Engineer: A leucine juts from a helix at this site, with a glutamate one turn away on either side. It belongs to our target, the Activator of Hsp90 ATPase homologue 1/2-like C-terminal domain-containing protein from Phenylobacterium.

The target sequence is: MDSDDIETVIEIAASPEAVWRVMTDTALVWRWMGGFGFRPRVGHTFVMQPSRRRREAGDLTDAIPCRLEVLDPRRRLRFSWTYPGRPPTDVAIALTPIPGGVHVRLTHSGWDAFEAELEPAEVELAMLAIGEAWANEALPALKTLAEG

The starting minibinder, of 67 residues, is: RKIDFNTMSREEKKRILSRAIADLRKDPDLDEEAREAIRKAAEAVASDLVSDDEIIKLLNIMLKARR

Here is the predicted structure of the unmutated complex.
Amino acid sequence: MDSDDIETVIEIAASPEAVWRVMTDTALVWRWMGGFGFRPRVGHTFVMQPSRRRREAGDLTDAIPCRLEVLDPRRRLRFSWTYPGRPPTDVAIALTPIPGGVHVRLTHSGWDAFEAELEPAEVELAMLAIGEAWANEALPALKTLAEG
Amino acid sequence: RKIDFNTMSREEKKRILSRAIADLRKDPDLDEEAREAIRKAAEAVASDLVSDDEIIKLLNIMLKARR
Repeated sequence: MDSDDIETVIEIAASPEAVWRVMTDTALVWRWMGGFGFRPRVGHTFVMQPSRRRREAGDLTDAIPCRLEVLDPRRRLRFSWTYPGRPPTDVAIALTPIPGGVHVRLTHSGWDAFEAELEPAEVELAMLAIGEAWANEALPALKTLAEG
Repeated sequence: RKIDFNTMSREEKKRILSRAIADLRKDPDLDEEAREAIRKAAEAVASDLVSDDEIIKLLNIMLKARR
């Protein structure tokens, strides 16, 4: 049986260009998704710190390695998310213009392989932890930054 | 299927956390620091005071234990 994916959406009242700039700005990525060392270049590796307290302190303990795999300006990006010792998962963020702004869809997939050797409840914890961070921290922060 | 955590109820979040804590407590290989963090998380869940940072801490404990 296929595992569940995380999917969350938000609408941002800004141009696709403005959203993309904030989404990929090295100086801002650490603020909205906890990305440190990010550069908008396919193949570039960076780390994601999902803990808000730790990202505010610049503490990269337990930060998760990521690699940028797809970069389609103003349309979508995709990166791997690989907790050490576990199979990689995939994060995809797509922008669709709408009247008055942009619809942003984030999907975090690959949890079926990630769950190998984990109990179902532990997979649920992982998806809760990361899904909450995407839905209730990262995307709202992106919206705030992009809308000014 | 796809899960949007924007719409997940507080009750469902508590269920997930409680089950994960129960499973982690059964692990005989956790060190004392991890056991203390789990005990504090259980108290936070019971009191409806669990922060997102505490959930991330539980995740890290769980994943490190599985290495």

How do they fit together?

Analyst: Every structure and outcome here comes from a structural model, so each is plausible but unconfirmed by experiment. That leucine is target Leu128, and it lies against binder Phe5, Lys13, Ile16 and Leu17. The binder's opening strand pairs with the backbone of target Asp5 and Glu7. Its third helix covers target Leu125 to Ile130 and reaches the loops bearing Ser51, Asp62 and Tyr83.

Engineer: With that design as the reference, what does Asp53Glu do in the binder's third helix?

Analyst: Predicted binding is weaker. Both residues hydrogen-bond to target Ser51 and the backbone of Arg52 and Arg53. Glutamate also rests against Ser51, but binder Ile56 loses touch with target Ser51 and Ala129. The longer side chain may keep its bonds by nudging the helix out of place.

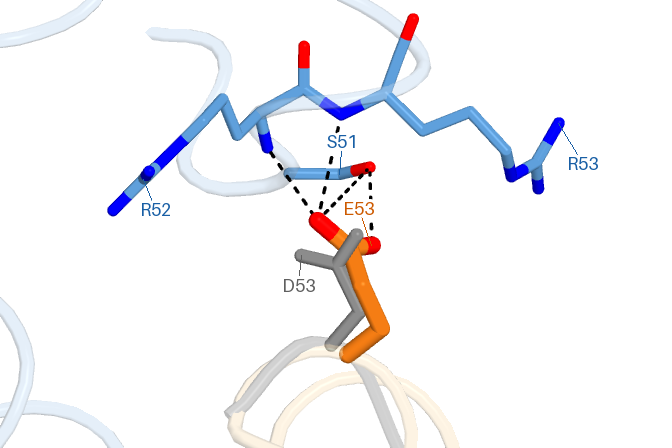
Asp53Glu beside target Ser51, Arg52 and Arg53, with the old side chain gray, the new one orange and target residues blue. Here and below, any dashes link polar atoms that lie close in one sampled model; the text follows the consensus of the predictions, so the two can differ.

Engineer: What about Leu63Phe, farther along that helix?

Analyst: Predicted affinity falls sharply. Leucine sits among target Tyr83, Arg86 and Phe114. The ring keeps Tyr83 and Phe114 and reaches Leu118, Ala126 and Ile130, yet binder Asp53 loses its bonds to the target backbone. This hydrophobic pocket probably accepts the extra bulk only by shifting the helix.

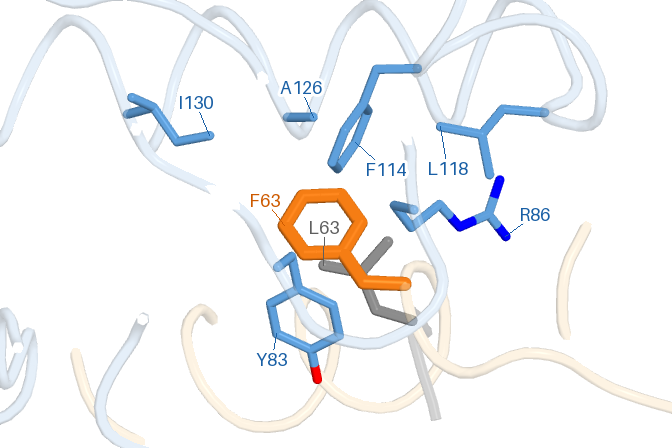
Leu63Phe among target Tyr83, Arg86, Phe114, Leu118, Ala126 and Ile130.

Engineer: And Ala44Lys, in the binder's second helix?

Analyst: This mutant is a better predicted binder and becomes the reference. Neither residue makes lasting contact with the target. Elsewhere, binder Asp23 moves away from the like charge of target Glu122, while binder Lys13 and Ile56 lose some packing. An added positive charge may suit this acidic target, but the contacts offer no direct explanation.

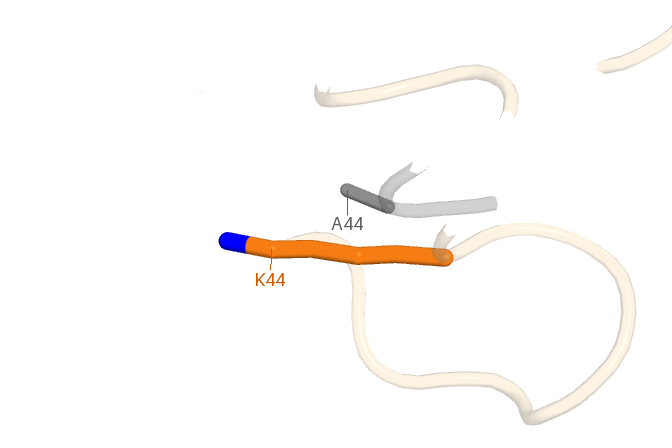
Ala44Lys, with no target residue near enough to draw.

Engineer: How does Leu24Val fare in the binder's first helix?

Analyst: Computed binding goes down. This position is also off the interface with either side chain. Binder Lys13 and Leu58 gain packing, but binder Asp23 is back near target Glu122. Valine is smaller and less suited to helices, so the cost may lie within the binder's own fold.

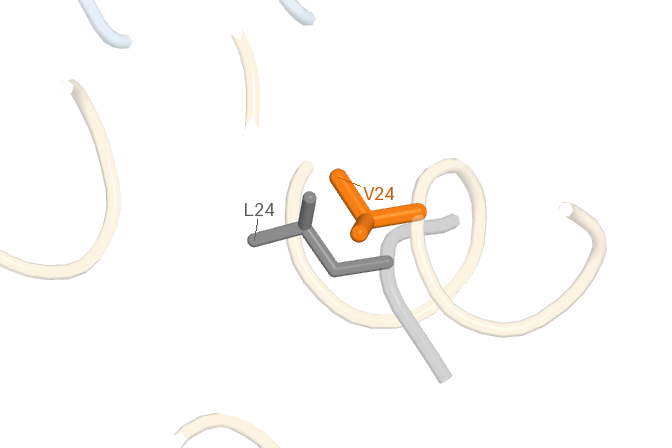
Leu24Val, with no target residue close enough to show.

Engineer: What happens with Phe5Ile, in the loop after the binder's strand?

Analyst: Predicted affinity rises, so the reference now carries both Phe5Ile and Ala44Lys. Phenylalanine touches target Ile6, Met127, Leu128, Gly131 and Glu132, and its backbone bonds to Glu7. Isoleucine keeps only Leu128, Gly131 and Glu132, while binder Asp52 gains contact with target Glu137. A compact side chain may seat better against the target helix, even though it touches less.

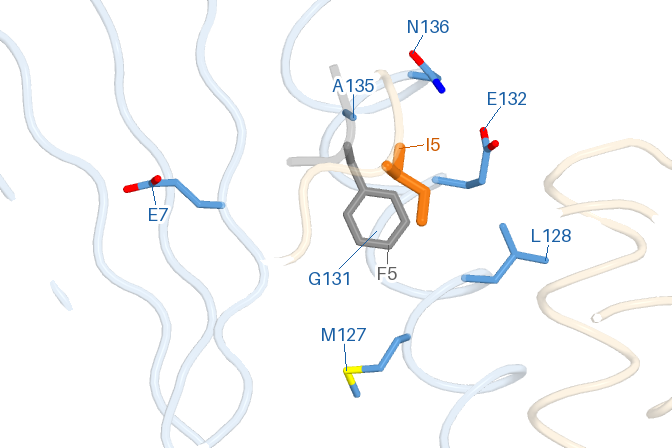
Phe5Ile with target Glu7, Met127, Leu128, Gly131, Glu132, Ala135 and Asn136.

Engineer: And Asp52Asn, in the binder's third helix?

Analyst: The predicted effect is negative. Aspartate lies near the like charges of target Glu132 and Glu137, and neutral asparagine rests against both. However, binder Asn60 loses its hydrogen bond to target Tyr83, and binder Leu63 leaves target Phe114. Those losses along the helix may outweigh any relief from repulsion.

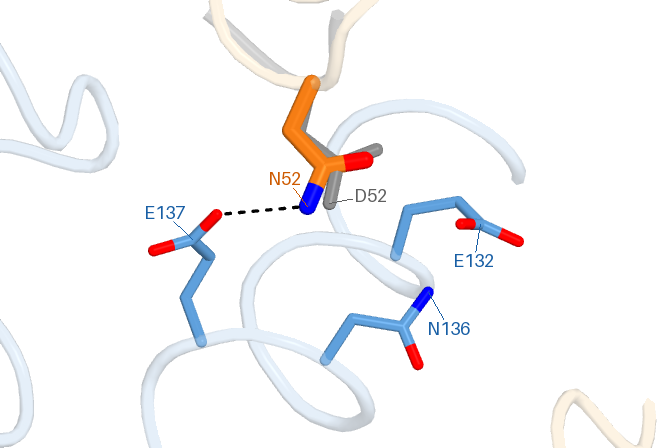
Asp52Asn near target Glu132, Asn136 and Glu137.

Engineer: What does Arg67Lys do at the binder's C-terminus?

Analyst: Predicted binding is about the same, and the reference stays. Arginine lies against target Gly85 and bonds to its backbone, whereas lysine only grazes target Arg86. Binder Arg66 gains a bond to the backbone of target Glu117, which may compensate.

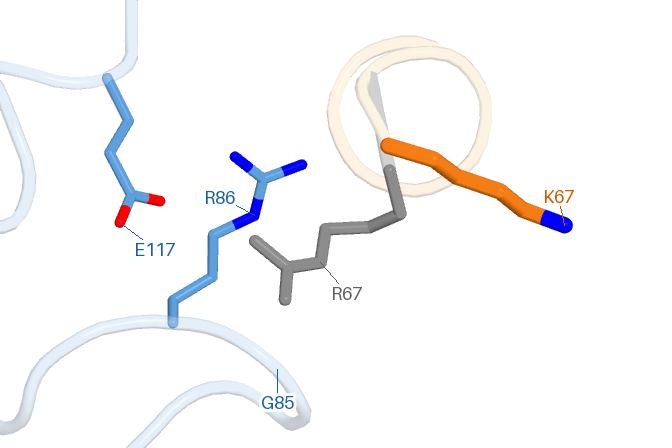
Arg67Lys near target Gly85, Arg86 and Glu117.

Engineer: And the same swap at the other end, Arg1Lys?

Analyst: Computed binding hardly moves, so arginine is kept. Either residue pairs with target Ser3 and Asp5 through backbone hydrogen bonds, which presumably depend little on which basic side chain is attached.

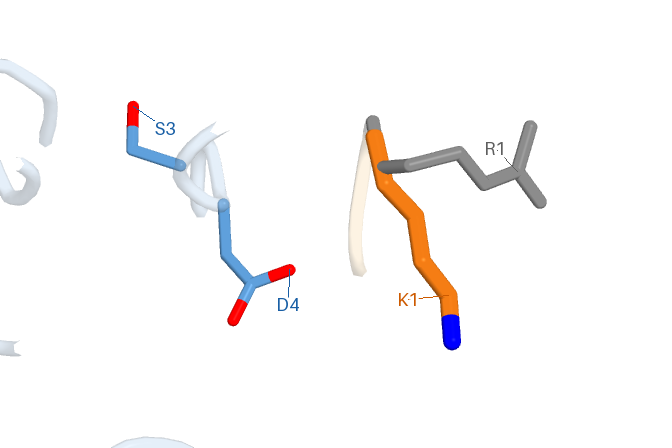
Arg1Lys beside target Ser3 and Asp4.

Engineer: What about Lys2Thr, next along the binder's strand?

Analyst: The predicted effect is neutral, and the mutation is not carried forward. Threonine still touches target Glu7 but lacks lysine's salt bridge to it. That bridge may be worth little, or threonine's preference for strands may offset its loss.

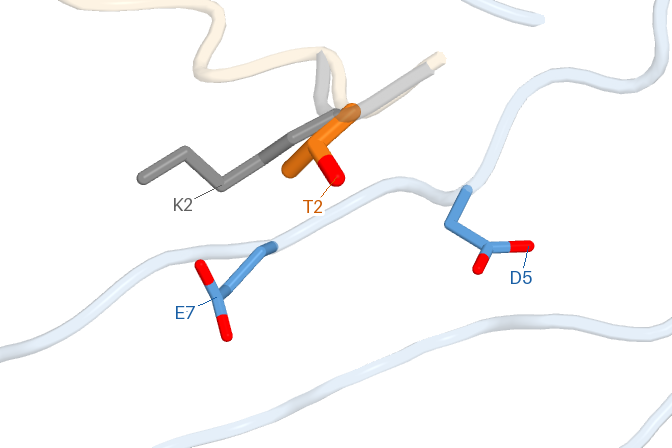
Lys2Thr beside target Asp5 and Glu7.

Engineer: How does Met62Val fare in the binder's third helix?

Analyst: It is a much poorer predicted binder. Methionine spans target Glu122 and Leu125, while valine reaches only Glu122. Binder Arg66 also stops packing against that glutamate, and binder Arg19 leaves target Ala121. The short, branched side chain seems unable to cover the hydrophobic surface of Leu125.

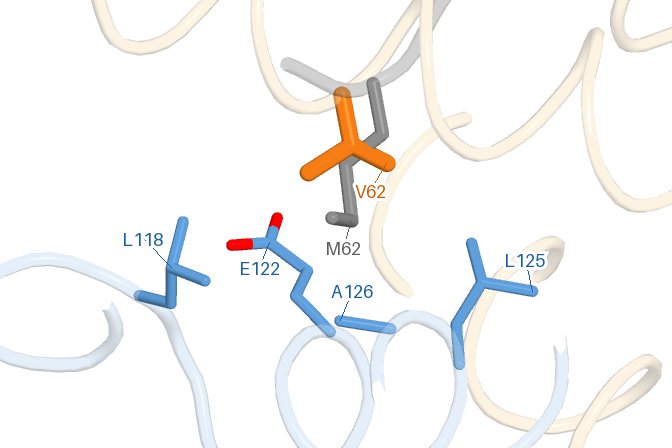
Met62Val facing target Leu118, Glu122, Leu125 and Ala126.

Engineer: What comes of Ile16Gln, in the binder's first helix?

Analyst: Predicted binding is far weaker. Isoleucine lies against target Glu124 and Leu128. With glutamine, the binder cannot be placed reliably on the target, so there are no new contacts to interpret. A polar amide is probably a poor cover for that leucine.

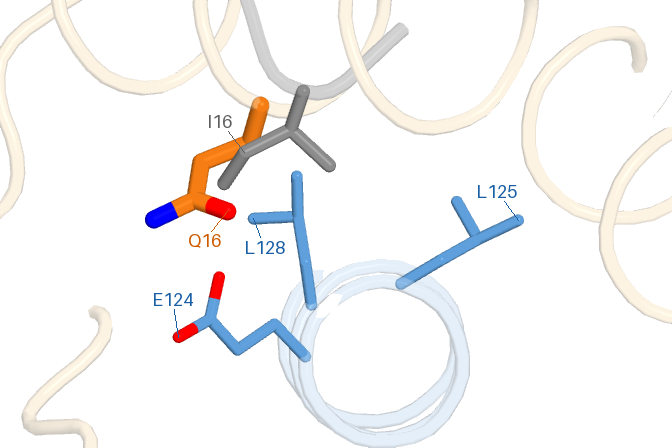
Ile16Gln with target Glu124, Leu125 and Leu128.

Engineer: And Lys57Met, in the binder's third helix?

Analyst: Predicted affinity is essentially unchanged, and the reference keeps lysine. Lysine has no lasting partner on the target, and methionine merely brushes target Arg54. The position appears too peripheral for a hydrophobic side chain to bury much surface.

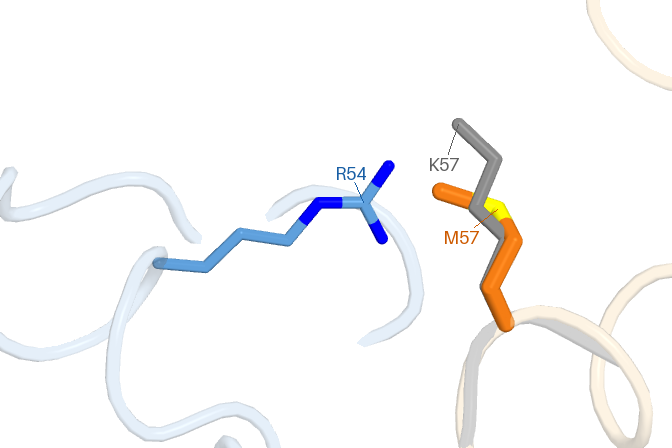
Lys57Met near target Arg54.

Engineer: What does Asp4Ala do in the binder's loop?

Analyst: Computed binding goes down. Both side chains only skim target Glu7, so direct contact explains little. Next door, binder Ile5 leaves target Leu128 and picks up Ala135. Aspartate may help shape the loop that positions this isoleucine.

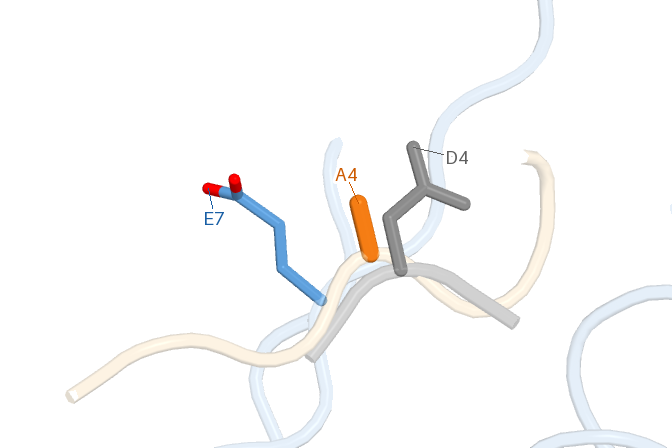
Binder mutation Asp4Ala near target Glu7.

Engineer: Back at binder position 62, what about Met62Phe?

Analyst: The predicted effect is strongly negative. The ring keeps methionine's contacts with target Glu122 and Leu125 and adds Leu118. Far away, binder Arg1 loses its backbone pairing with target Ser3, and binder Ile3 leaves target Asp4. Taken with valine, this suggests that the position needs both reach and flexibility, and that a rigid ring displaces the binder.

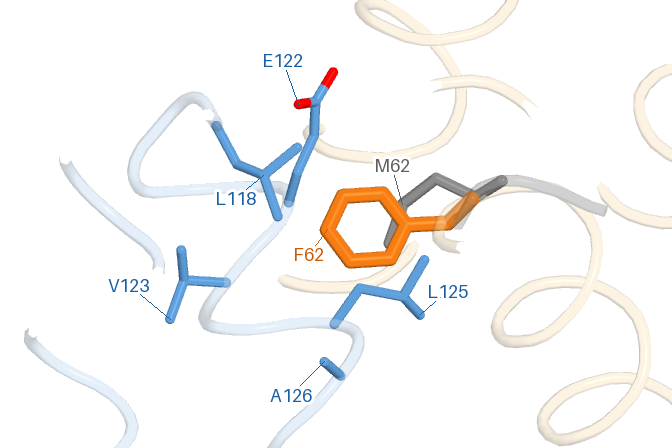
Met62Phe facing target Leu118, Glu122, Val123, Leu125 and Ala126.

Engineer: How does Lys64His fare, near the end of that helix?

Analyst: Predicted affinity falls a long way. Lysine forms a salt bridge with target Asp62, which histidine replaces with hydrogen bonds to target Asp62 and Tyr83. Binder Ile5 also slips off target Leu128 and Glu132. A shorter, mostly neutral side chain is probably no substitute for a full charge facing that aspartate.

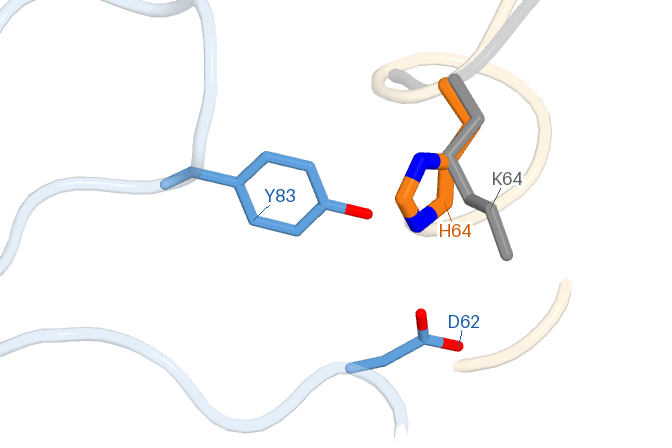
Lys64His beside target Asp62 and Tyr83.

Engineer: And Ile55Phe, earlier in the same helix?

Analyst: Computed binding goes down steeply. Isoleucine rests on target Ala129, and phenylalanine spreads onto Leu128 and Glu132 as well. Those are the very residues that binder Ile5 now loses, so the ring seems to gain its contacts by crowding out another part of the binder.

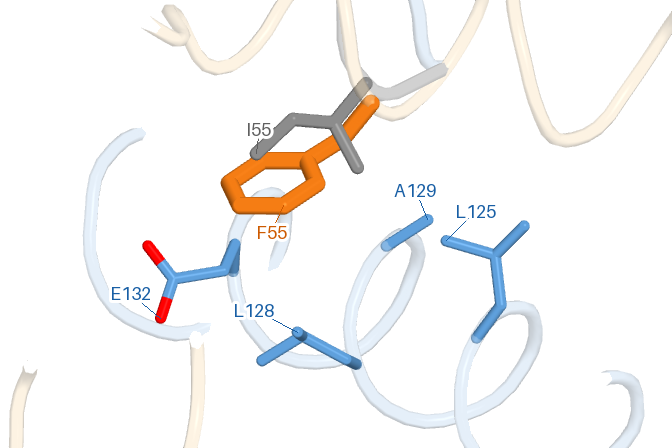
Ile55Phe against target Leu125, Leu128, Ala129 and Glu132.

Engineer: What happens with Ile5Leu, in the binder's loop?

Analyst: This mutant is a poorer predicted binder. Leucine keeps target Gly131 and Glu132, adds Ala135 and a backbone bond to Glu7, but gives up Leu128. Since isoleucine also beats phenylalanine, which does touch Leu128, that contact alone cannot be the reason. Branching next to the backbone may be what fits here.

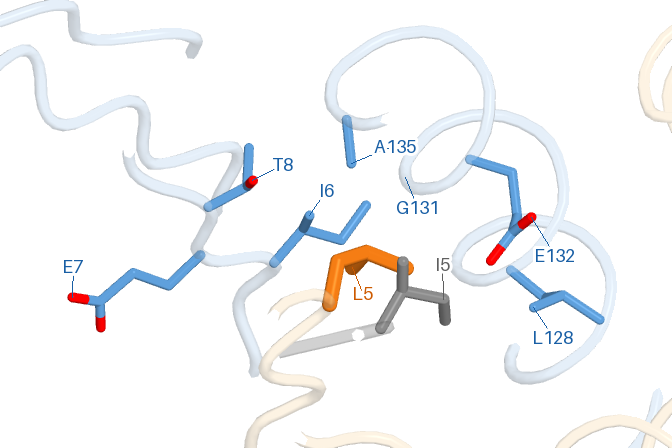
Ile5Leu with target Ile6, Glu7, Thr8, Leu128, Gly131, Glu132 and Ala135.

Engineer: What does Lys13Arg do in the binder's first helix?

Analyst: Predicted binding is much weaker. Lysine lays its carbon chain along target Leu128 and ends in a salt bridge with Glu132. Arginine holds no stable contact, and the binder sits on the target differently. The charge is the same, so the broader tip of arginine may be what does not fit.

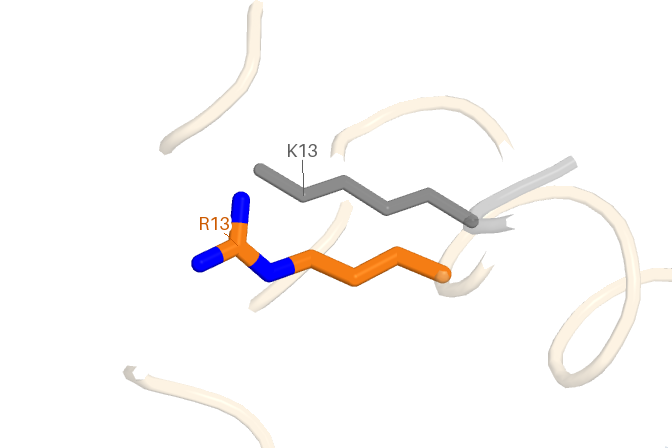
Lys13Arg, with the old binder laid onto the new pose and no target residue near enough to draw.

Engineer: Which design comes out best overall?

Analyst: The reference carrying Phe5Ile and Ala44Lys. Its predicted binding is far stronger than that of the starting design, and its interface is modelled with confidence.

Its sequence is: RKIDINTMSREEKKRILSRAIADLRKDPDLDEEAREAIRKAAEKVASDLVSDDEIIKLLNIMLKARR

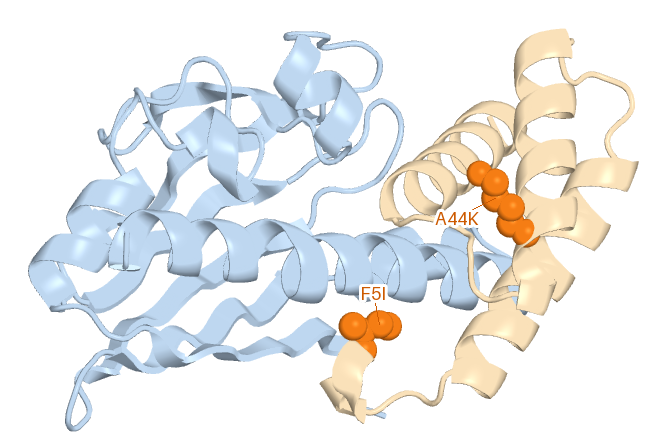
The whole final complex, with the target pale blue, the binder pale orange and the side chains changed by Phe5Ile and Ala44Lys as orange spheres.

Engineer: So what does this target want from a binder?

Analyst: The predictions favor closely fitted aliphatic side chains along the target helix from Glu122 to Glu132. On the binder, that means isoleucines at 5 and 16 around target Leu128, isoleucine at 55 over target Ala129, a flexible methionine at 62 reaching target Leu125, and leucine at 63 against target Tyr83 and Phe114. Binder Ile3, Leu17 and Leu59 also line the interface, though no mutant tests them.

Around that core, they favor polar side chains of particular length and charge: binder Lys13 for target Glu132, binder Lys64 for target Asp62, and binder Asp53 for target Ser51 and the backbone just beyond it. The opening strand pairs through its backbone, and binder positions 1, 2, 57 and 67 tolerate the swaps tried. Binder Asp4, Leu24, Lys44 and Asp52 are preferred too, for reasons that seem indirect.

The predictions argue against phenylalanine at binder positions 5, 55, 62 and 63, a polar residue at 16 and a short one at 62. Even conservative swaps at 5, 13 and 53 carry a predicted cost. A side chain that touches more of the target often loses contacts for the binder elsewhere, so each mutation is best judged across the whole interface.